The binder covers a patch of a bacterial thioredoxin family protein where strands meet helices. Leucines provide greasy footholds, surrounded by serines, threonines and acidic side chains.

Target: MDVLLLTQNDCGFCTQAKELLARLSGEYGFSVSTLDLNSTGGQALAMCGGVLFPPGIFLDGEPFSYGRPSERKLRREIERRLRSVQGDAHAIP

Starting nanobody: QVQLVESGGGLVQPGRSLRLSCAASGYSVGVGYSAWYRQAPGKQRELVASIVGKDIINYADSVKGRFTISRDNGKNTVYLQMNSLKPEDTAVYYCNVGENGYWGQGTQVTVSS

Folding the sequences together gives this model.
Amino acid sequence: MDVLLLTQNDCGFCTQAKELLARLSGEYGFSVSTLDLNSTGGQALAMCGGVLFPPGIFLDGEPFSYGRPSERKLRREIERRLRSVQGDAHAIP
Amino acid sequence: QVQLVESGGGLVQPGRSLRLSCAASGYSVGVGYSAWYRQAPGKQRELVASIVGKDIINYADSVKGRFTISRDNGKNTVYLQMNSLKPEDTAVYYCNVGENGYWGQGTQVTVSS
């Protein structure tokens, strides 16, 4: 699983999202890449992904969320995707 | 640490094709920004093609319809398929990831009769 964080400087929610994704990356073993929202590619991605304000979080290239990050929502989606890859959705207590 | 390994350049006749490859480590080409730039002798480096996110793609007008950028997420590699090559395409081609981030060392493409 590959995560993109669309971010900018002087952004409190971006700082929170960076720290959250670093922790979750260590826990679940996914990769995280960043892209500056103010770059040409960053603006294009934000427009196509419906990111109205930073940060934007994209999972495997699909828009997931923007603005204030939610650890609970992000954990739930990460675990859902990792279970689908393993093909054993029935083993979870 | 980001590393980029470019390959696929060479000397070809006009009208022929080449495929450039850029294998990346330390940056995900499947979800991030990846691009090919080129620089001919005595000219400024110019954007040739870029891809960001799932499938947001841009081409320079001079290469539209002839060049195709693509990627293989399993190999973390971005490609530039160059068809119908012209002498004007002669340049060093550079891989770029992260837009303002990391650059390859370049691979020479020469299109000559």
């Amino acid at each position: 699983m590959d995560v993109l964080l669309l971010t900018q400087n002087d952004c409190g929610f971006c700082t929170q999202a960076k720290e959250l994704l670093a922790r979750l990356s260590g826990e679940y073993g996914f990769s995280v890449s960043t892209l500056d929202l103010n770059s040409t590619g960053g603006q294009a991605l934000a427009m196509c992904g419906g990111v109205l304000f930073p940060p934007g979080i994209f999972l495997d290239g699909e828009p997931f969320s923007y603005g204030r990050p939610s650890e609970r929502k992000l954990r739930r989606e990460i675990e859902r995707r990792l279970r689908s890859v393993q093909g054993d959705a029935h083993a979870i207590p | 640490q980001v590393q980029l390994v470019e390959s696929g350049g060479g000397l070809v006749q006009p009208g022929r094709s080449l495929r450039l490859s850029c294998a990346a480590s330390g940056y995900s080409v499947g979800v991030g920004y990846s691009a090919w730039y080129r620089q001919a002798p005595g000219k400024q480096r110019e954007l040739v093609a870029s891809i960001v996110g799932k499938d947001i793609i841009n081409y320079a007008d001079s290469v539209k319809g002839r060049f195709t950028i693509s990627r293989d997420n399993g190999k973390n590699t971005v490609y530039l398929q160059m068809n119908s090559l012209k002498p004007e395409d002669t340049a060093v081609y550079y891989c770029n990831v992260g837009e303002n981030g990391y650059w390859g060392q370049g691979t020479q493409v020469t299109v000559s009769s």

All structures and binding effects here are computed, not measured. Residues are numbered sequentially along each chain, not by an antibody scheme. Each round makes substitutions in the working design, the best nanobody so far, and is compared with it.

Q: The binder's Tyr27 rests on target Ser33 and hydrogen-bonds to the Thr34 backbone, while its Val52 grazes Leu35, Gly41 and Leu45. Would you expect Y27F with V52N to help engagement?

A: No, the pair is predicted to hinder it, and no reliable pose emerges. Losing a hydroxyl or placing an amide beside leucines could be responsible.

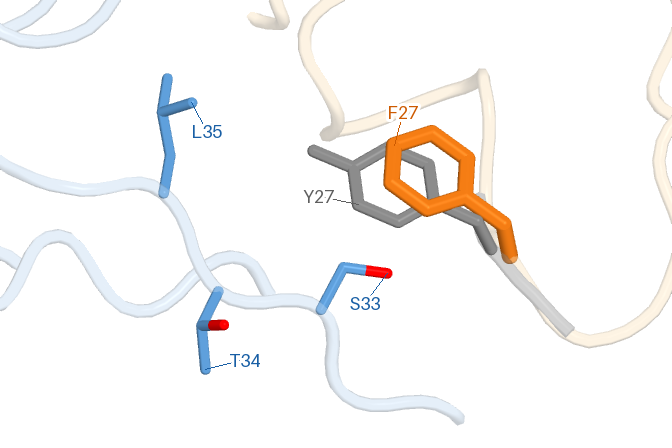
Y27F overlaid on the earlier pose near target Ser33, Thr34 and Leu35, with the old side chain gray, the new orange and the target blue. Throughout, dashed lines are the polar contacts of just the one model drawn; a bond that most other predictions lack is treated as absent in the text.

Q: Binder Tyr33 lies against target Leu35 and Gly41, and binder Glu99 hydrogen-bonds to Ser39 and the backbone of Thr40 and Gly41. Good or bad for binding: Y33S with E99L?

A: Bad, by prediction, with the placement uncertain. Serine covers less surface than tyrosine, and leucine's side chain cannot hydrogen-bond, so either may contribute.

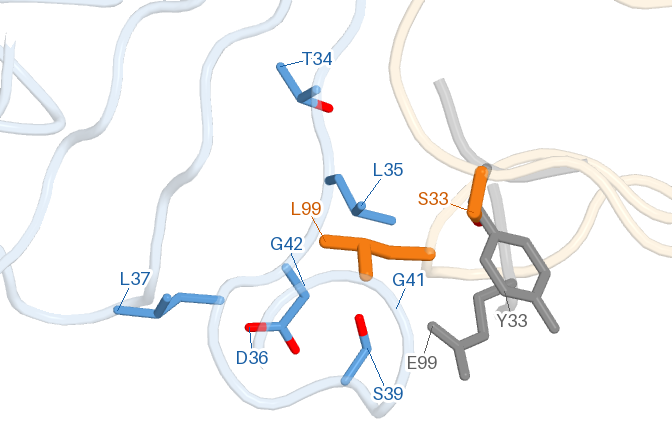
Y33S and E99L overlaid on the earlier pose near target Leu35, Ser39 and Gly41.

Q: Y27A and Y33P replace the binder rings on target Ser33 and Leu35, respectively. Is this variant expected to keep, gain or lose binding?

A: It is likely to lose binding. Its contacts are unresolved, but two broad packing surfaces disappear, and proline may distort CDR1.

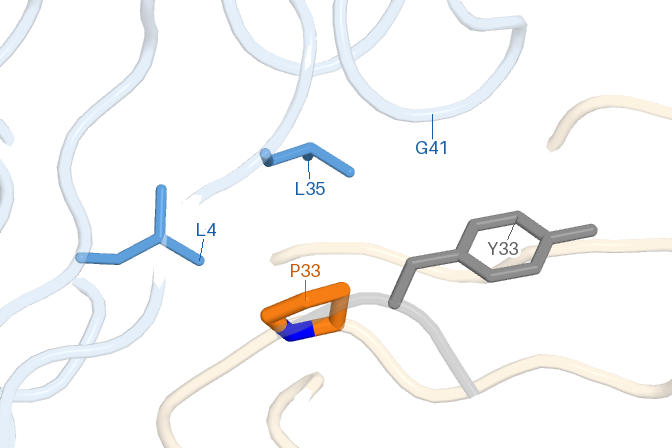
Y33P with target Leu4, Leu35 and Gly41.

Q: Binder Ser28 touches target Asp2 and bonds through its backbone to Ser33, while binder Tyr33 covers Leu35. Do S28F and Y33F raise, lower or preserve binding?

A: They lower predicted binding, leaving no dependable pose. A greasy ring may suit acidic Asp2 poorly, though the missing tyrosine hydroxyl could also matter.

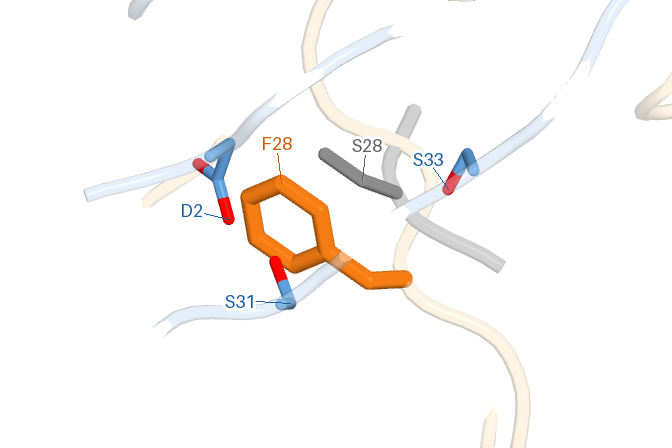
S28F overlaid on the earlier pose near target Asp2 and Ser33.

Q: Binder Tyr27 sits on target Ser33, and binder Ile56 nestles against helical Ala44, Leu45 and Cys48. Which direction does binding move with Y27R and I56F?

A: Downward in the model, which cannot settle on a placement. Arginine may pack less neatly than tyrosine, or phenylalanine may crowd the helix.

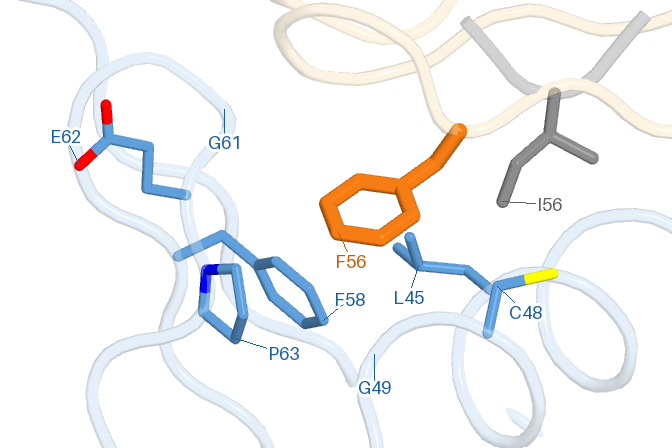
I56F with target Leu45, Cys48 and Phe58.

Q: The binder's Gly53 and Gly98 only brush target Leu45 and Leu35, respectively. Would you expect G53L with G98N to help?

A: No, engagement is predicted to suffer. With no trustworthy contacts to inspect, crowding or lost loop flexibility is only a guess.

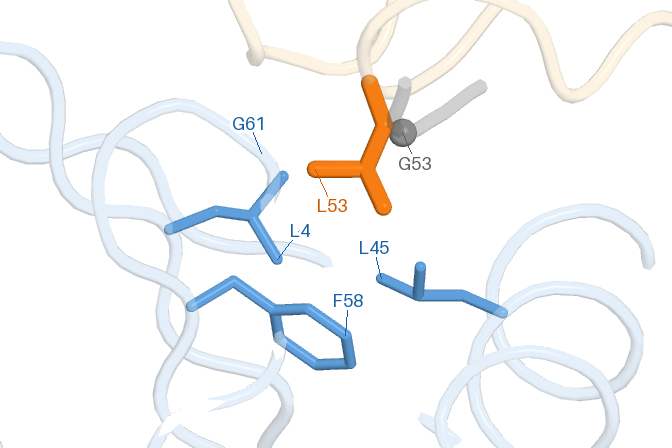
G53L with target Leu4, Leu45 and Phe58.

Q: Binder Gly98 skims target Leu35, and binder Asn100 skims Ser39. Good or bad: G98D with N100G?

A: Bad for computed binding, with no firm pose. Such faint original contacts explain little, though moving a glycine could reshape CDR3.

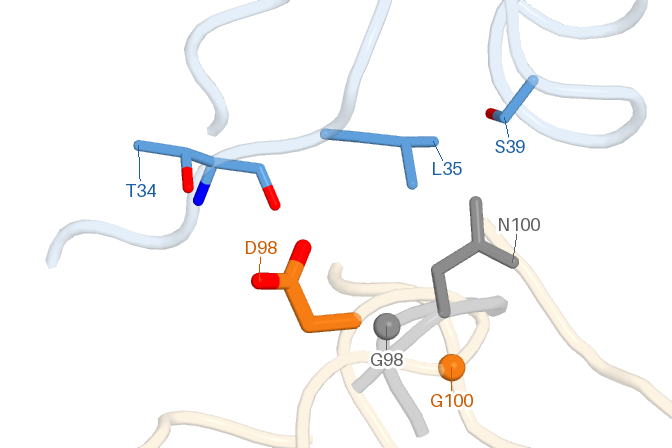
G98D and N100G with target Thr34, Leu35 and Ser39.

Q: Binder Val31 fits against target Asp2, Leu4 and Asp60, while binder Glu99 bonds around Ser39. Should V31Y with E99T keep, gain or lose binding?

A: A loss is predicted, and the arrangement is unclear. Tyrosine may overfill valine's space, and threonine may fall short of glutamate's partners.

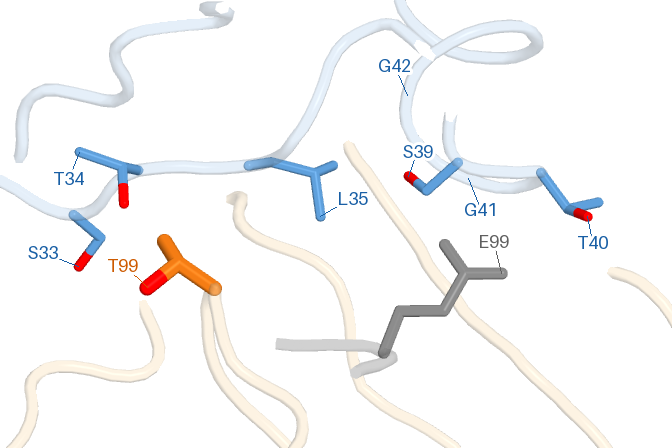
E99T overlaid on the earlier pose near target Ser39, Thr40 and Gly41.

Q: Consider S28Y with N100G, at binder positions touching target Asp2 and Ser33 and, faintly, Ser39. Do they raise, lower or preserve binding?

A: They lower it in the model, and no convincing pose forms. Bulk at 28 or a looser CDR3 might be the cause.

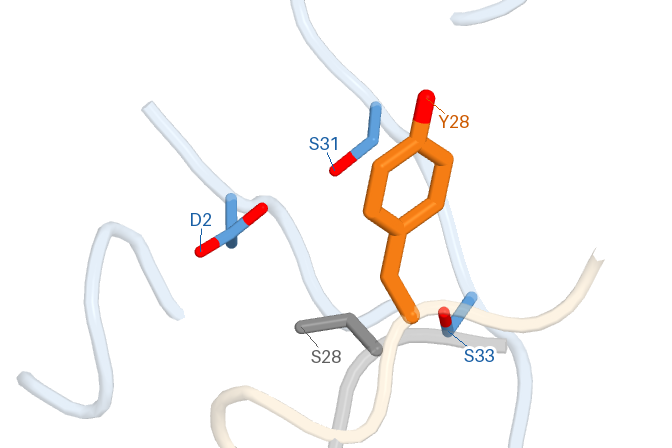
S28Y overlaid on the earlier pose near target Asp2 and Ser33.

Q: Binder Ser28 adjoins target Asp2, and binder Tyr33 meets Leu35 and Gly41. Which way does binding move with S28Y and Y33F?

A: Downward, by prediction, with contacts undetermined. Every variant with a ring at 28 has fared worse, suggesting limited room, but each carries a second substitution.

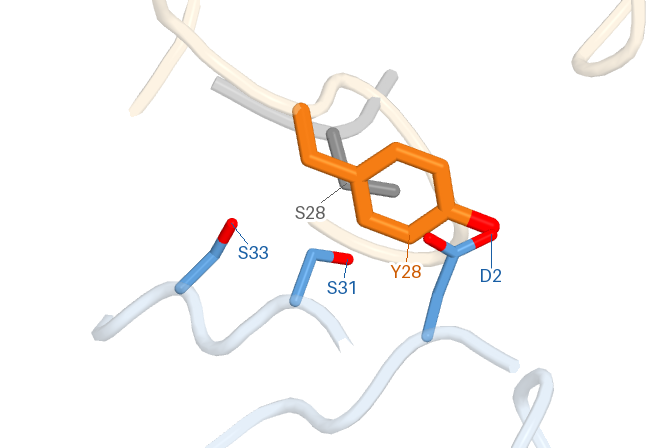
S28Y overlaid on the earlier pose beside target Asp2, Ser31 and Ser33.

Q: Binder Glu99 bonds to target Ser39, Thr40 and Gly41, while binder Asn100 hardly reaches Ser39. Would you expect E99D with N100Y to help?

A: No, the pair should hinder engagement, and the modelled placement is doubtful. Aspartate keeps the charge but is shorter, so reach may matter, unless the added ring is responsible.

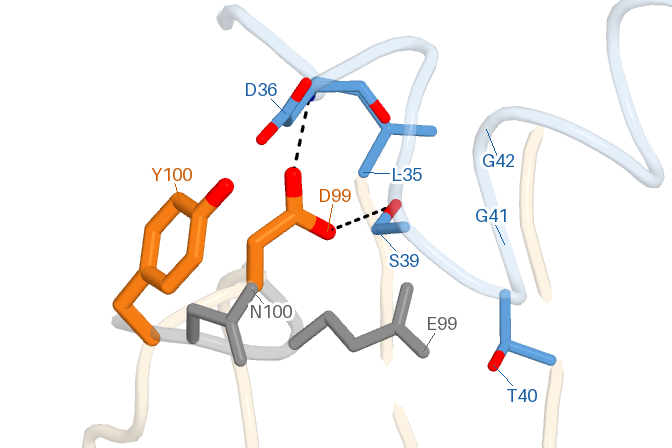
E99D and N100Y with target Ser39, Thr40 and Gly41.

Q: Binder Gly30 has no lasting target contact, and binder Gly98 grazes Leu35. Good or bad: G30S with G98D?

A: Good, with a large predicted gain, and this becomes the working design. Ser30 hydrogen-bonds to target Asp2, while Asp98 lightly touches Thr34, Leu35 and Asp36. A small hydroxyl suits a carboxylate, and replacing glycines may steady both loops. G98D fared worse alongside N100G, so context matters, and neither substitution earns sole credit.

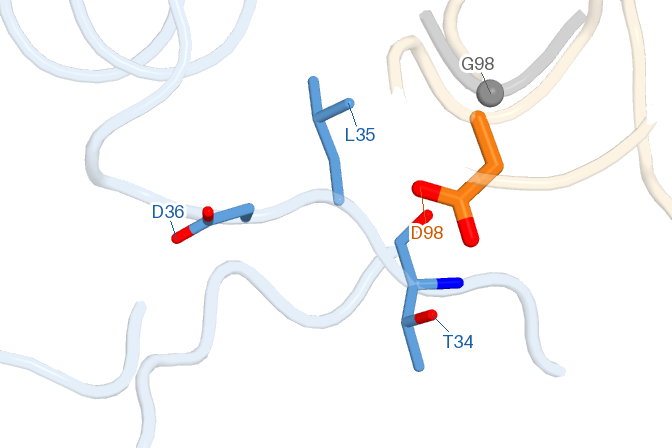
G98D with target Thr34, Leu35 and Asp36.

Q: Binder Asp98 brushes target Thr34, Leu35 and Asp36, and binder Asn100 now lacks steady contact. Is D98N with N100D expected to keep, gain or lose binding?

A: It is likely to lose a great deal, with no credible pose. The slight contacts do not explain this, though shifting the charge might disturb CDR3.

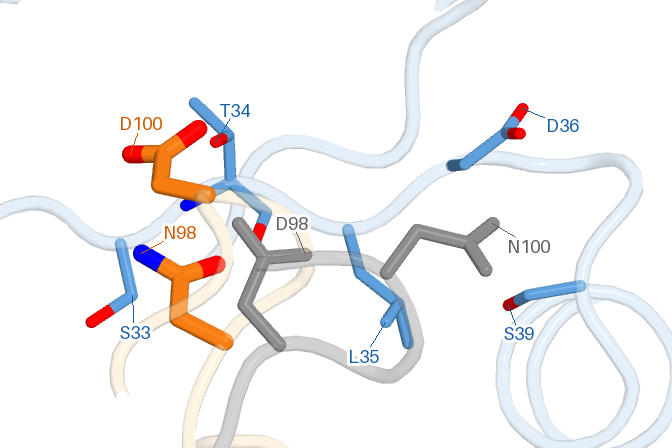
D98N and N100D with target Thr34, Asp36 and Ser39.

Q: Binder Tyr27 engages target Ser33 and Thr34, and binder Ile56 meets Ala44, Leu45 and Cys48. Do Y27L and I56R raise, lower or preserve binding?

A: They sharply lower predicted binding, leaving the placement unknown. Leucine lacks tyrosine's flat ring, and arginine brings charge to a nonpolar patch, so either could hurt.

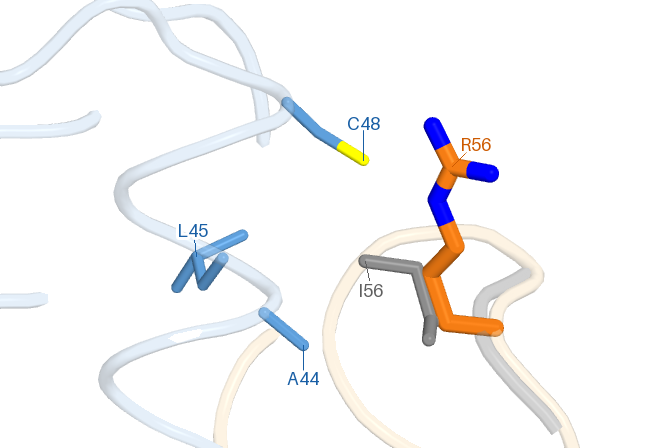
I56R overlaid on the earlier pose near target Ala44, Leu45 and Cys48.

Q: Binder Ser34 makes no steady contact, and binder Val52 skims target Leu35, Gly41 and Leu45. Which direction does binding move with S34V and V52T?

A: Upward in the model, and both substitutions join the working design. Thr52 packs against target Leu45, while Val34 still has no steady partner. Binder Val31 gains Gly61 and Val97 gains Leu35, but Asp98 nears the like-charged Asp36. Binder Tyr27 loses its Thr34 bond, Tyr33 loses Leu35, and Ile56 loses Ala44. The interface seems to resettle, perhaps because valine stiffens the binder's strand or because threonine adds a hydroxyl while keeping a branched shape.

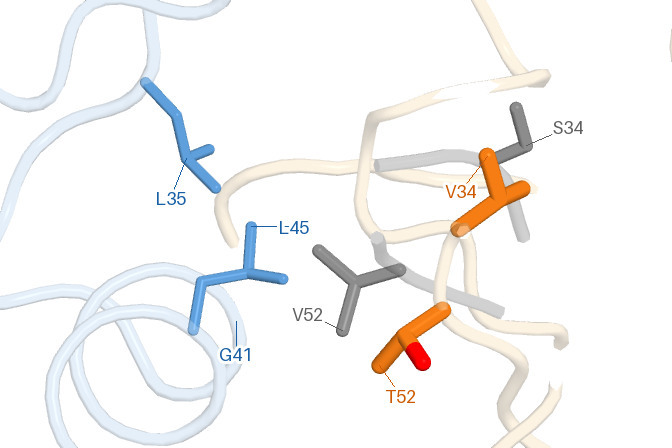
S34V and V52T with target Leu35, Gly41 and Leu45.

Q: Binder Asp98 touches target Ser39 near Asp36, and binder Glu99 touches Ser39 and hydrogen-bonds to Thr40. Would you expect D98N with E99Q to help?

A: No, it should hinder engagement severely, and the model finds no secure pose. Any relief of repulsion may be outweighed by glutamine accepting hydrogen bonds less strongly, although every variant with Asn98 has also fared worse.

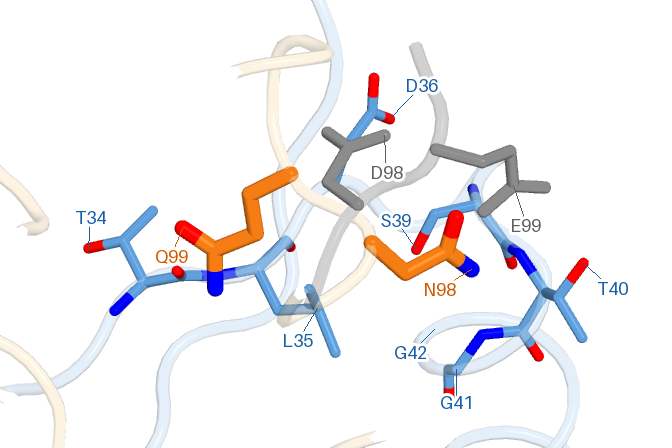
D98N and E99Q overlaid on the earlier pose near target Asp36, Ser39 and Thr40.

Q: Neither Asn100 nor Gly101 of the binder steadily touches the target. Good or bad: N100G with G101K?

A: Very bad, by prediction, with no clear placement. Direct contacts offer no explanation, so these residues may support the shape of CDR3.

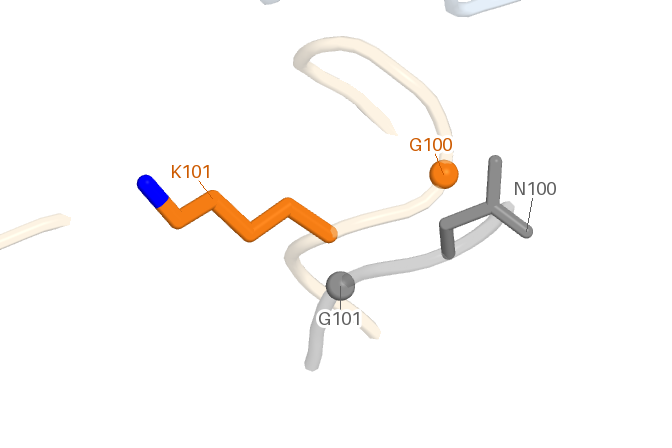
N100G and G101K overlaid on the earlier pose, with no target residue close enough to draw.

Q: Binder Tyr33 rests on target Gly41, and binder Lys54 on Gly61. Should Y33V with K54H keep, gain or lose binding?

A: A large loss is expected, and the contacts are unresolved. Both replacements are shorter and may not reach, and histidine gives up most of the positive charge near target Glu62.

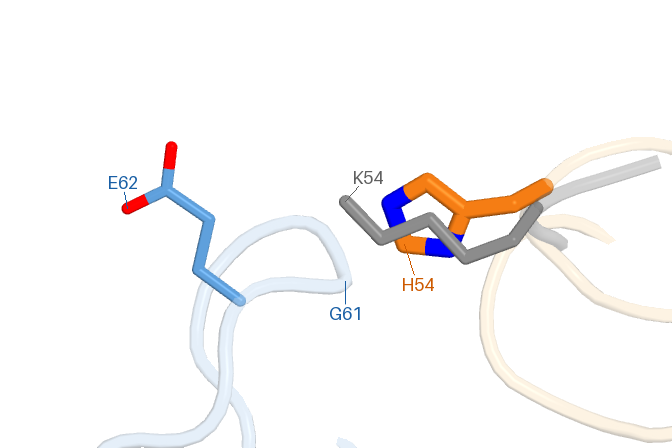
K54H overlaid on the earlier pose near target Gly61 and Glu62.

The best design carries G30S, S34V, V52T and G98D. It is predicted to bind far better than the start, with moderate confidence in its interface.

Final nanobody: QVQLVESGGGLVQPGRSLRLSCAASGYSVSVGYVAWYRQAPGKQRELVASITGKDIINYADSVKGRFTISRDNGKNTVYLQMNSLKPEDTAVYYCNVDENGYWGQGTQVTVSS

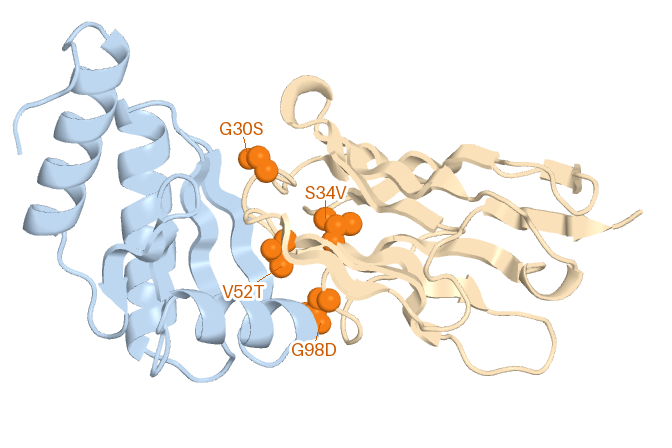
The final complex, with the target pale blue, the binder pale orange and the substituted side chains as orange spheres.

The predictions favor small polar binder residues, Ser28 and Ser30, at target Asp2, with compact Val31 beside Asp60 and Gly61. They favor tyrosines at binder positions 27 and 33, covering target Ser33 and Gly41, and long Lys54 against Gly61. Branched Thr52, Ile56 and Val97 meet the target's nonpolar Leu45, Cys48 and Leu35, with Val34 possibly supporting the binder from within. In CDR3, they favor Glu99 reaching target Ser39 and Thr40, flanked by Asp98 and an unchanged Asn100 and Gly101.

They disfavor rings at binder positions 28, 31 and 56, arginine at 56, replacing either tyrosine, and shortening or neutralizing Glu99. Because substitutions always come in pairs, each single-position preference remains an inference.